Swapping residues in a nanobody against a Methanobrevibacter transcriptional regulator

The target is a transcriptional regulator from Methanobrevibacter, possibly a single domain of it: MNISSYRVKVMKTLKDEVKIPTVIVKDCDIVPNHISKVLSELKEVGAVECLNEEAKGRLYGLTDLGDEIVDNLAE

The starting nanobody, numbered sequentially rather than by an antibody scheme: QVQLVESGGALVQPGGSLRLSCAASGFMLRFFISRWYRQAPGKEREWVAGMMSNPSKISYEDSVKGRFTISRDDARNTVYLQMNSLKPEDTAVYYCNVGSDGEYWGQGTQVTVSS

This is the structural model for those sequences.
């Protein structure tokens, strides 16, 4: 599975819930060493944000833009 | 000019409650993620709570879950931290923090929980 499909899976799993990277990896069944890059790319384009910057166990959630992207993918 | 001003810190007894406020000027809080941090003397700053621009997307540090509540009043451009069942371990300077990269900080407000 390539990185672009990982971005879609990660956004979908964050639709209604904030998660830490280890939970995202488990829920999306993606290769663990890709999660940091995927989250960084999603943050760069404004689709996710980190709720607890500079804290242990970083929590990520979809922004309003991220919610809109997922809604347009769903159907 | 962007400014965040915390208030509401006080000396309280264990089991007490406080509500902290962080009033913003120069921008609208409702478009940004808001966070509360705290720092006790001699310790690293630690995250306490966060709320995304969508106020239904909230999370808390484990030790405060069920005791603290973050909320936002868009008309007053203010984010709050309601702190209940306070413990001595909650003693710290509390800071609000706003922005995608956490770029805006207030000056802090002191909370002391002591008998």

Every structure and binding effect described here is computed, not measured.

Introduce R35Y/S53N and what you get is a steep decline in predicted binding. In the starting nanobody, Arg35 of CDR1 hydrogen-bonds to the backbone of target Cys50 and Leu51, while Ser53 of CDR2 hydrogen-bonds to target Asp64. Tyrosine probably cannot replace arginine's spread of donors, though the mutant has no reliable pose to confirm this. The starting design remains the current lead.

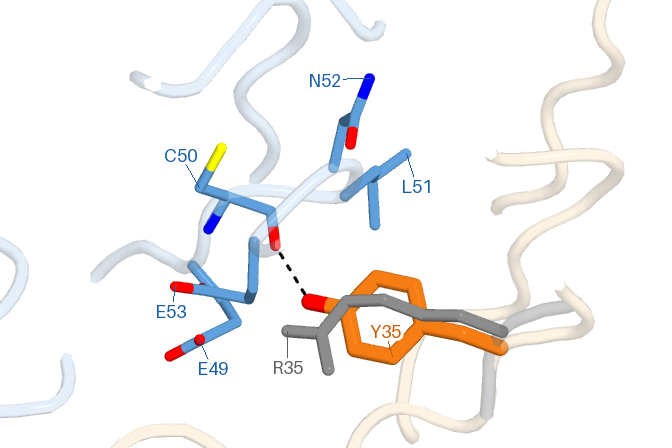
R35Y beside target Cys50, Leu51 and Glu53, with the old side chain gray, the new one orange and target residues blue. These views use one predicted model apiece and draw its polar contacts as dashes; some don't hold up in repeat predictions, and the text doesn't count them.

With R35T/I58V included, the binder is expected to underperform the current lead badly. Ile58 in CDR2 only grazes target Leu51, so shortening Arg35 is the likelier cause: threonine has a hydroxyl but little reach. The new contacts are uncertain, and neither swap is kept.

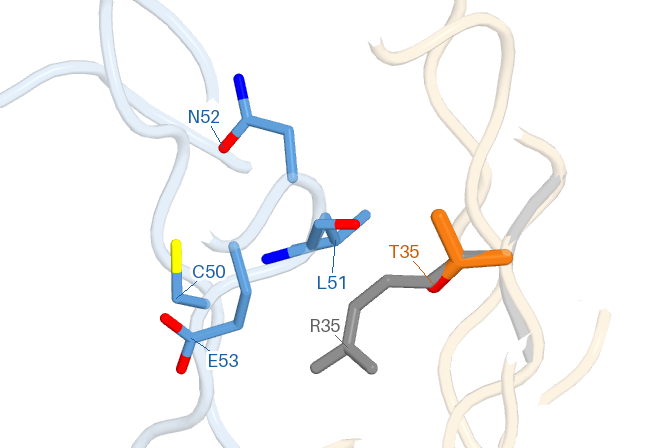
R35T laid onto the earlier design's pose, near target Cys50 and Leu51.

N54Y/K57D renders the modelled binder far less sticky. Lys57 in CDR2 forms a salt bridge with target Asp67 and a hydrogen bond to the backbone of target Leu62. Aspartate can supply neither and may be repelled. Binder Asn54 lies at the fringe of target Asp64 and Asp67, and without a dependable pose the tyrosine's share of the loss is unknown.

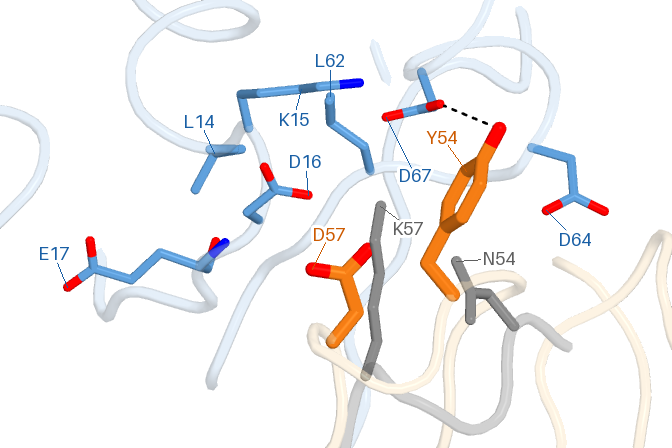
K57D and N54Y near target Leu62, Asp64 and Asp67.

For K57N/D101N, the prediction is a looser binder than the current lead. Both swaps neutralize a salt bridge, Lys57's with target Asp67 and that of CDR3's Asp101 with target Lys43. Removing a negative charge near target Glu53 apparently does not compensate, although this mutant cannot be placed with confidence.

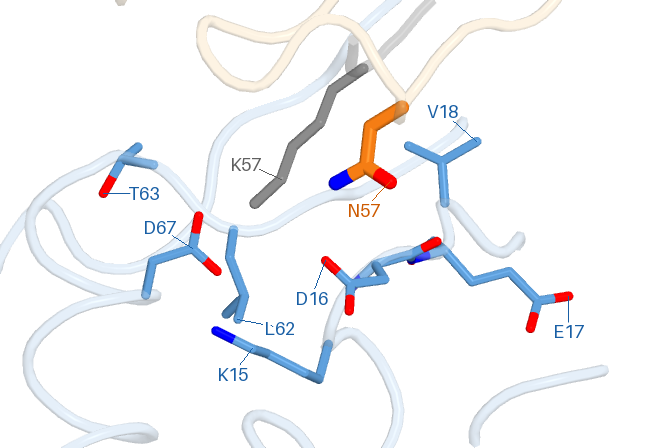
K57N near target Lys15, Leu62 and Asp67.

Introduce S59Y/S100Y and predicted binding declines. Ser59 in CDR2 lightly brushes target Val18, Leu51 and Leu59, and Ser100 in CDR3 skirts target Lys43, Glu49 and Glu53. There may be too little room for an aromatic ring at one or both sites, but no trustworthy pose shows where the rings go.

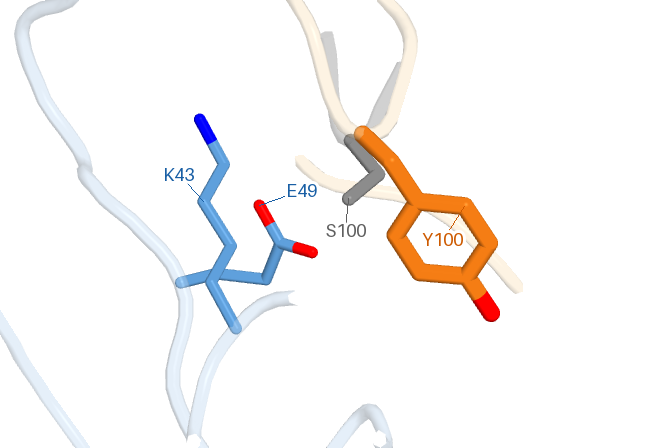
S100Y near target Lys43 and Glu49.

As long as S53E/I58H is included, the binder is predicted to outbind the current lead by a wide margin. Binder position 53 trades its hydrogen bond with target Asp64 for packing against Thr63 and Asp64, despite the like charges. Position 58 shifts its faint contact from target Leu51 to Val18.

Elsewhere, binder Lys57 gains a hydrogen bond to the backbone of target Lys15, and binder Met52 stops packing against target Glu49 and Leu62. Binder Asp101 loses its salt bridge and now lies near target Glu49. The interface seems to resettle, though these mixed changes do not fully explain so large a gain. This mutant becomes the current lead.

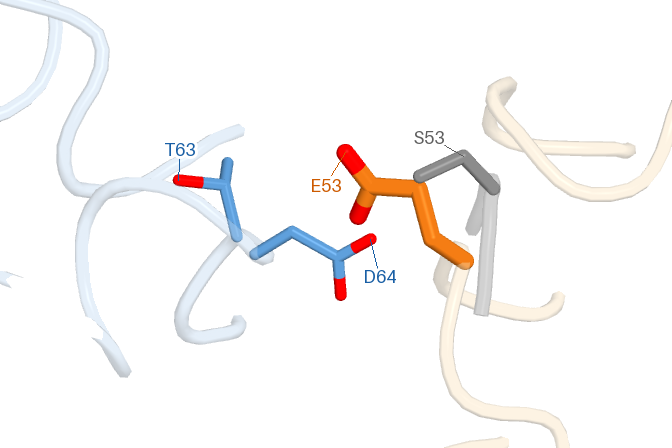
S53E beside target Thr63 and Asp64.

S100H/D101G makes the binder stickier in the prediction. Ser100 rests against target Glu49, and Asp101 holds a negative charge near that same acid. Afterward, His100 only skims target Glu49 and Thr63, and Gly101 hardly meets Glu49. Relief of repulsion is a plausible reason why less contact does better, though neither swap is tested alone. Both join the current lead.

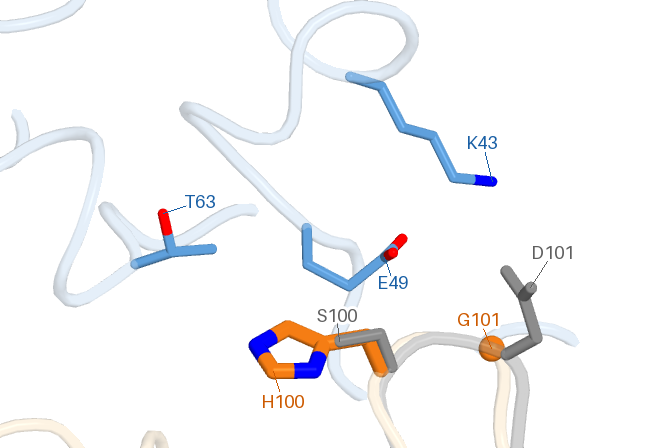
S100H and D101G near target Lys43, Glu49 and Thr63.

The computed verdict on G50A/S59Q is a looser binder than the current lead. Both CDR2 positions go from marginal contact to packing, Ala50 against target Leu51 and Gln59 against target Val18 and Leu59. However, the binder's framework Trp47 loses its own packing against Leu51. The added bulk may displace a more valuable contact, and the swaps are dropped.

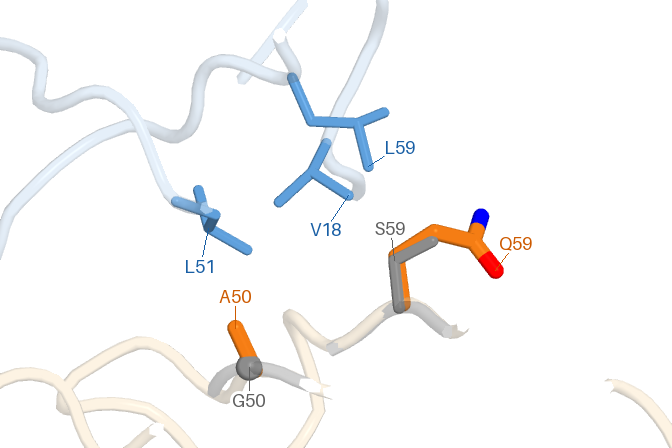
S59Q and G50A near target Val18, Leu51 and Leu59.

Bring in K57R/S59G and you get an improvement in predicted binding. Arg57 keeps lysine's salt bridge with target Asp67 and its hydrogen bonds to the backbone of target Lys15 and Leu62, and now packs against those two residues as well. Its broad guanidinium group probably fills the site better, despite the nearby positive charge of Lys15. Gly59, like serine, makes only glancing contact. The current lead takes on both swaps.

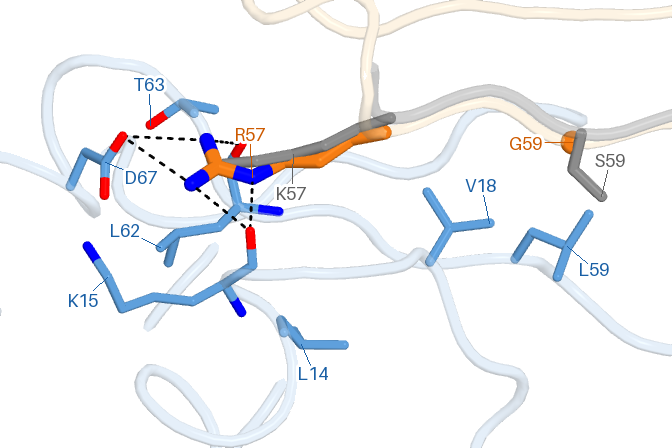
K57R and S59G near target Lys15, Val18, Leu62 and Asp67.

With I33V/E53P in place, the binder is expected to fall far short of the current lead. Val33 in CDR1 still packs against target Glu49, as isoleucine does, and binder Met52 regains contact there. The larger change is at binder Glu53, which in the current lead packs against target Thr63 and Asp64 and hydrogen-bonds to the Asp64 backbone. Proline retains only a trace of contact with Asp64, making it the likelier cause.

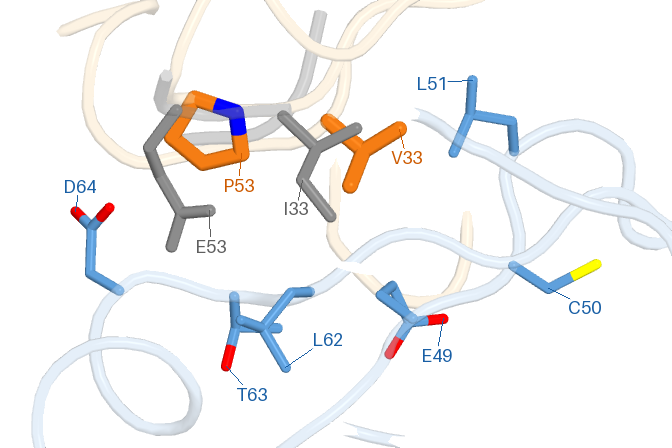
E53P and I33V near target Glu49, Thr63 and Asp64.

R35G/N54S leaves the modelled binder much less sticky. Gly35 has no lasting contact with the target, so the hydrogen bonds to the Cys50 and Leu51 backbone disappear. Ser54 stays peripheral, much like asparagine, and new packing between binder His100 and target Glu49 does not rescue the mutant. This points to Arg35 as an anchor.

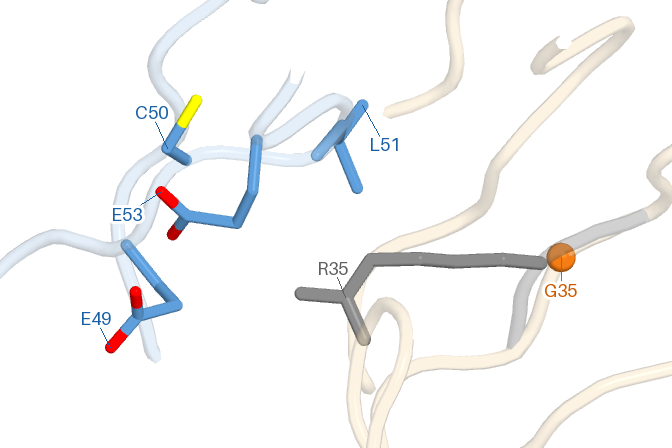
R35G near target Glu49, Cys50, Leu51 and Glu53.

For R35I/M52N, the prediction is a far looser binder than the current lead. Isoleucine's side chain cannot donate Arg35's hydrogen bonds. Met52 in CDR2 lies against target Leu51, Gly61 and Thr63, a surface that presumably suits a flexible, nonpolar chain better than a short amide. The pose is unresolved, and either loss could dominate.

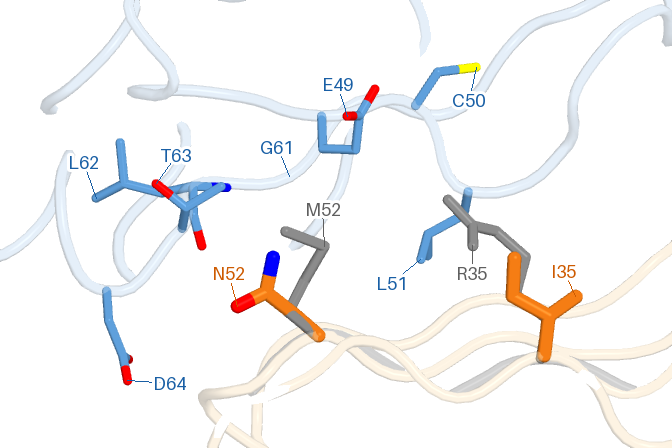
M52N and R35I laid onto the earlier design's pose, near target Cys50, Leu51, Gly61 and Thr63.

Introduce S56N/G59A and you see essentially no shift in predicted binding. Asn56 in CDR2, like serine, scarcely reaches target Asp16. Ala59 adds packing against target Val18 and Leu59 that glycine lacks. A methyl group seems to fit this nonpolar patch, but extra contact need not mean extra affinity. The current lead stays unchanged.

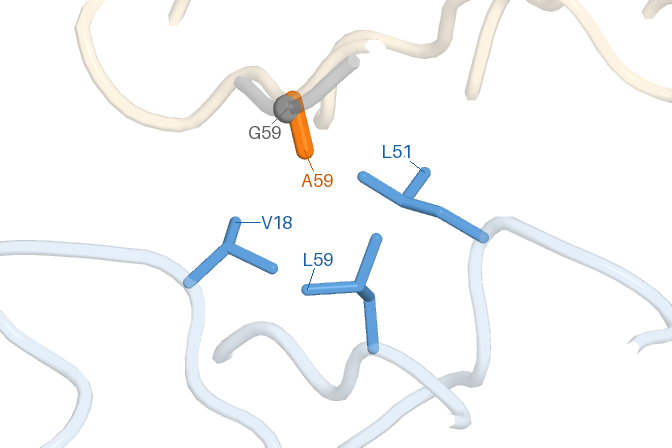
G59A near target Val18, Leu51 and Leu59.

As long as it carries I33W/E53R, the binder is predicted to trail the current lead by a long way. Tryptophan may be too large for the spot where Ile33 meets target Glu49. Arginine looks like a natural partner for target Asp64, yet it could forfeit the packing and backbone hydrogen bond of binder Glu53. No reliable pose is available to check either idea.

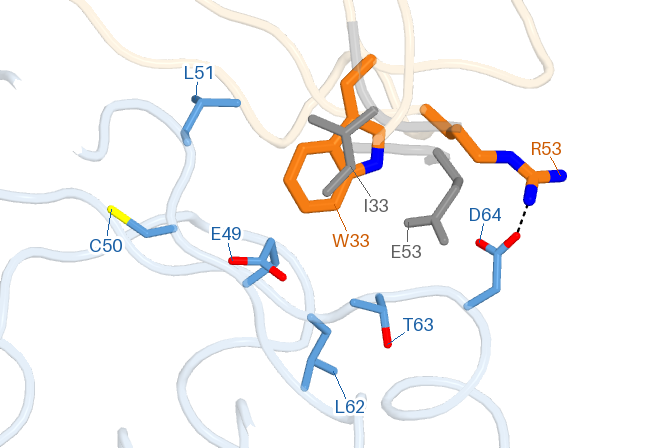
E53R and I33W near target Glu49, Thr63 and Asp64.

R35W/R57Y renders the binder far less sticky in the prediction. It removes both arginines that hydrogen-bond to the target backbone, along with the salt bridge to target Asp67. Where the rings settle is unclear, but aromatic bulk appears to be a poor substitute for long, charged hydrogen-bond donors.

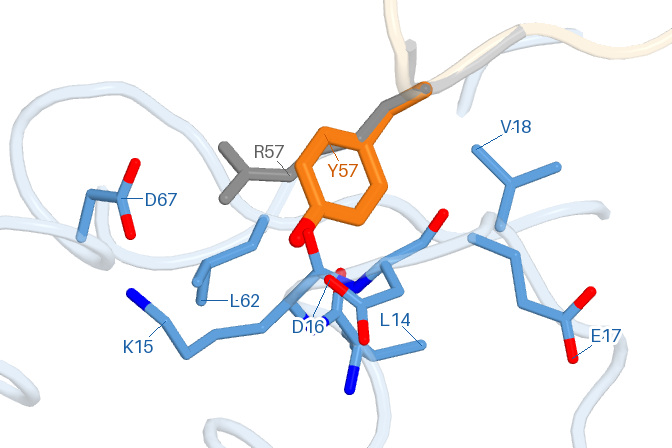
R57Y laid onto the earlier design's pose, near target Lys15, Leu62 and Asp67.

The computed outcome for R57E/G59K is much looser binding than the current lead's. Glutamate lacks Arg57's donors and would bring a negative charge toward target Asp67, echoing the earlier aspartate swap. Lys59 would put a long, charged chain where glycine just brushes target Val18, Leu51 and Leu59. Both explanations are tentative because the mutant's placement is uncertain.

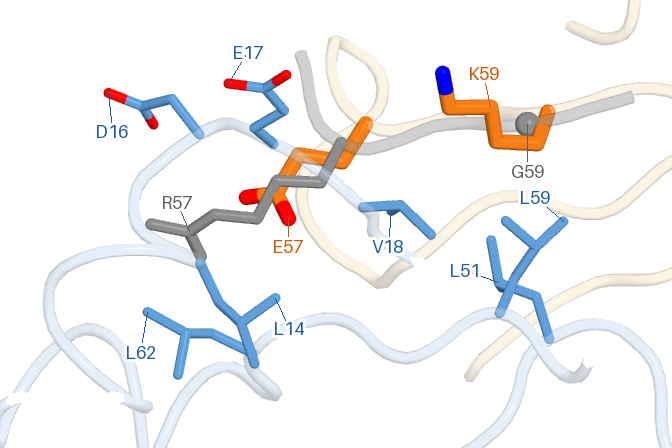
R57E and G59K near target Asp16, Val18, Leu59 and Leu62.

Put in G50S/N54F and what you get is a sharp drop in predicted binding. Gly50 has only slight contact with target Leu51, as does Asn54 with target Asp64 and Asp67. Serine might crowd binder Trp47, as alanine seems to, while phenylalanine would set a nonpolar ring beside two acids. With no firm pose, the contacts cannot settle the cause.

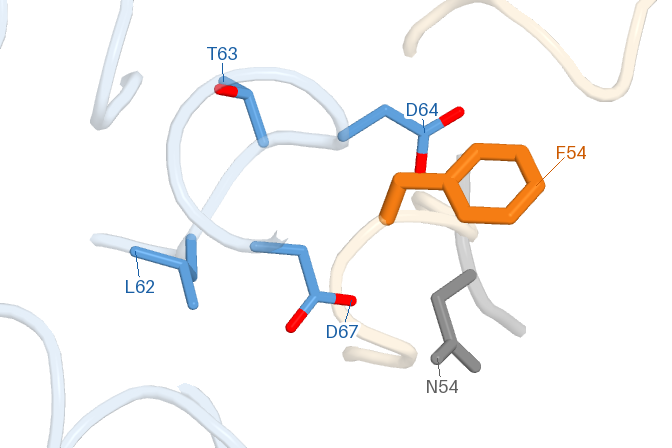
N54F laid onto the earlier design's pose, near target Asp64 and Asp67.

With R30Y/N54W included, the binder is expected to underperform the current lead severely. Arg30 in CDR1 and Asn54 both sit at the edge of target Asp64, so their old contacts do not explain the loss, and the new ones cannot be assigned reliably. Every aromatic tried at position 54 accompanies a large predicted decline, which suggests limited room, although each comes with a second swap.

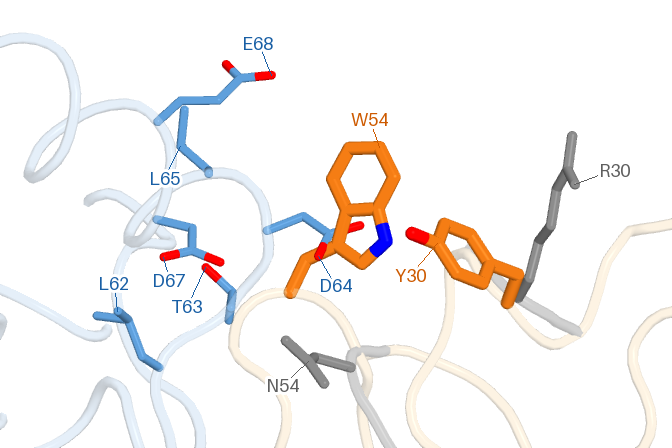
N54W and R30Y near target Asp64, Asp67 and Glu68.

The best design overall carries S53E/K57R/I58H/S59G/S100H/D101G. It has a confidently modelled interface and is predicted to bind far better than the starting nanobody.

Its sequence is: QVQLVESGGALVQPGGSLRLSCAASGFMLRFFISRWYRQAPGKEREWVAGMMENPSRHGYEDSVKGRFTISRDDARNTVYLQMNSLKPEDTAVYYCNVGHGGEYWGQGTQVTVSS

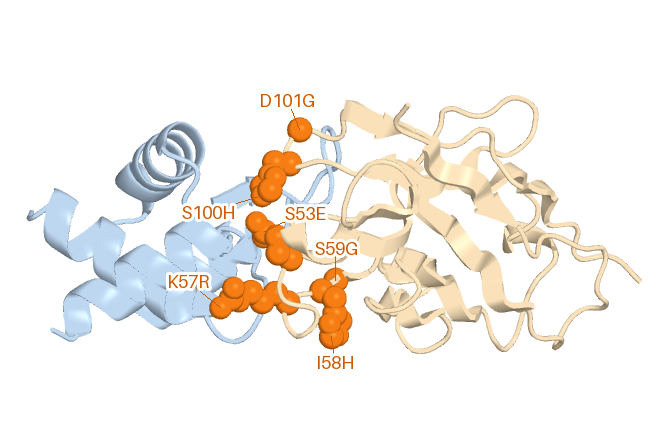
The whole final complex, with the target pale blue, the binder pale orange and side chains that differ from the start as orange spheres.

Against this target, the predictions favor long side chains that hydrogen-bond to exposed backbone. Binder Arg35 reaches target Cys50 and Leu51. Binder Arg57 reaches target Lys15 and Leu62 while pairing with Asp67, and binder Glu53 reaches target Asp64 while packing against it and Thr63. Nonpolar packing completes the interface: binder Trp47 covers target Leu51, Asn52 and Leu59 and bonds to the Leu51 backbone, binder Met52 lies on target Leu51, Gly61 and Thr63, and binder Ile33 meets target Glu49.

Around this core, the predictions favor glycine at binder position 50, a small residue at 59 and no acid at 101 when it faces target Glu49. They disfavor replacing Arg35, losing the positive charge at 57, proline or arginine at 53, asparagine at 52, and large rings at 33 or 54. Because all the swaps come in pairs, each preference is an inference, best supported at positions 35 and 57, where several different mutants agree.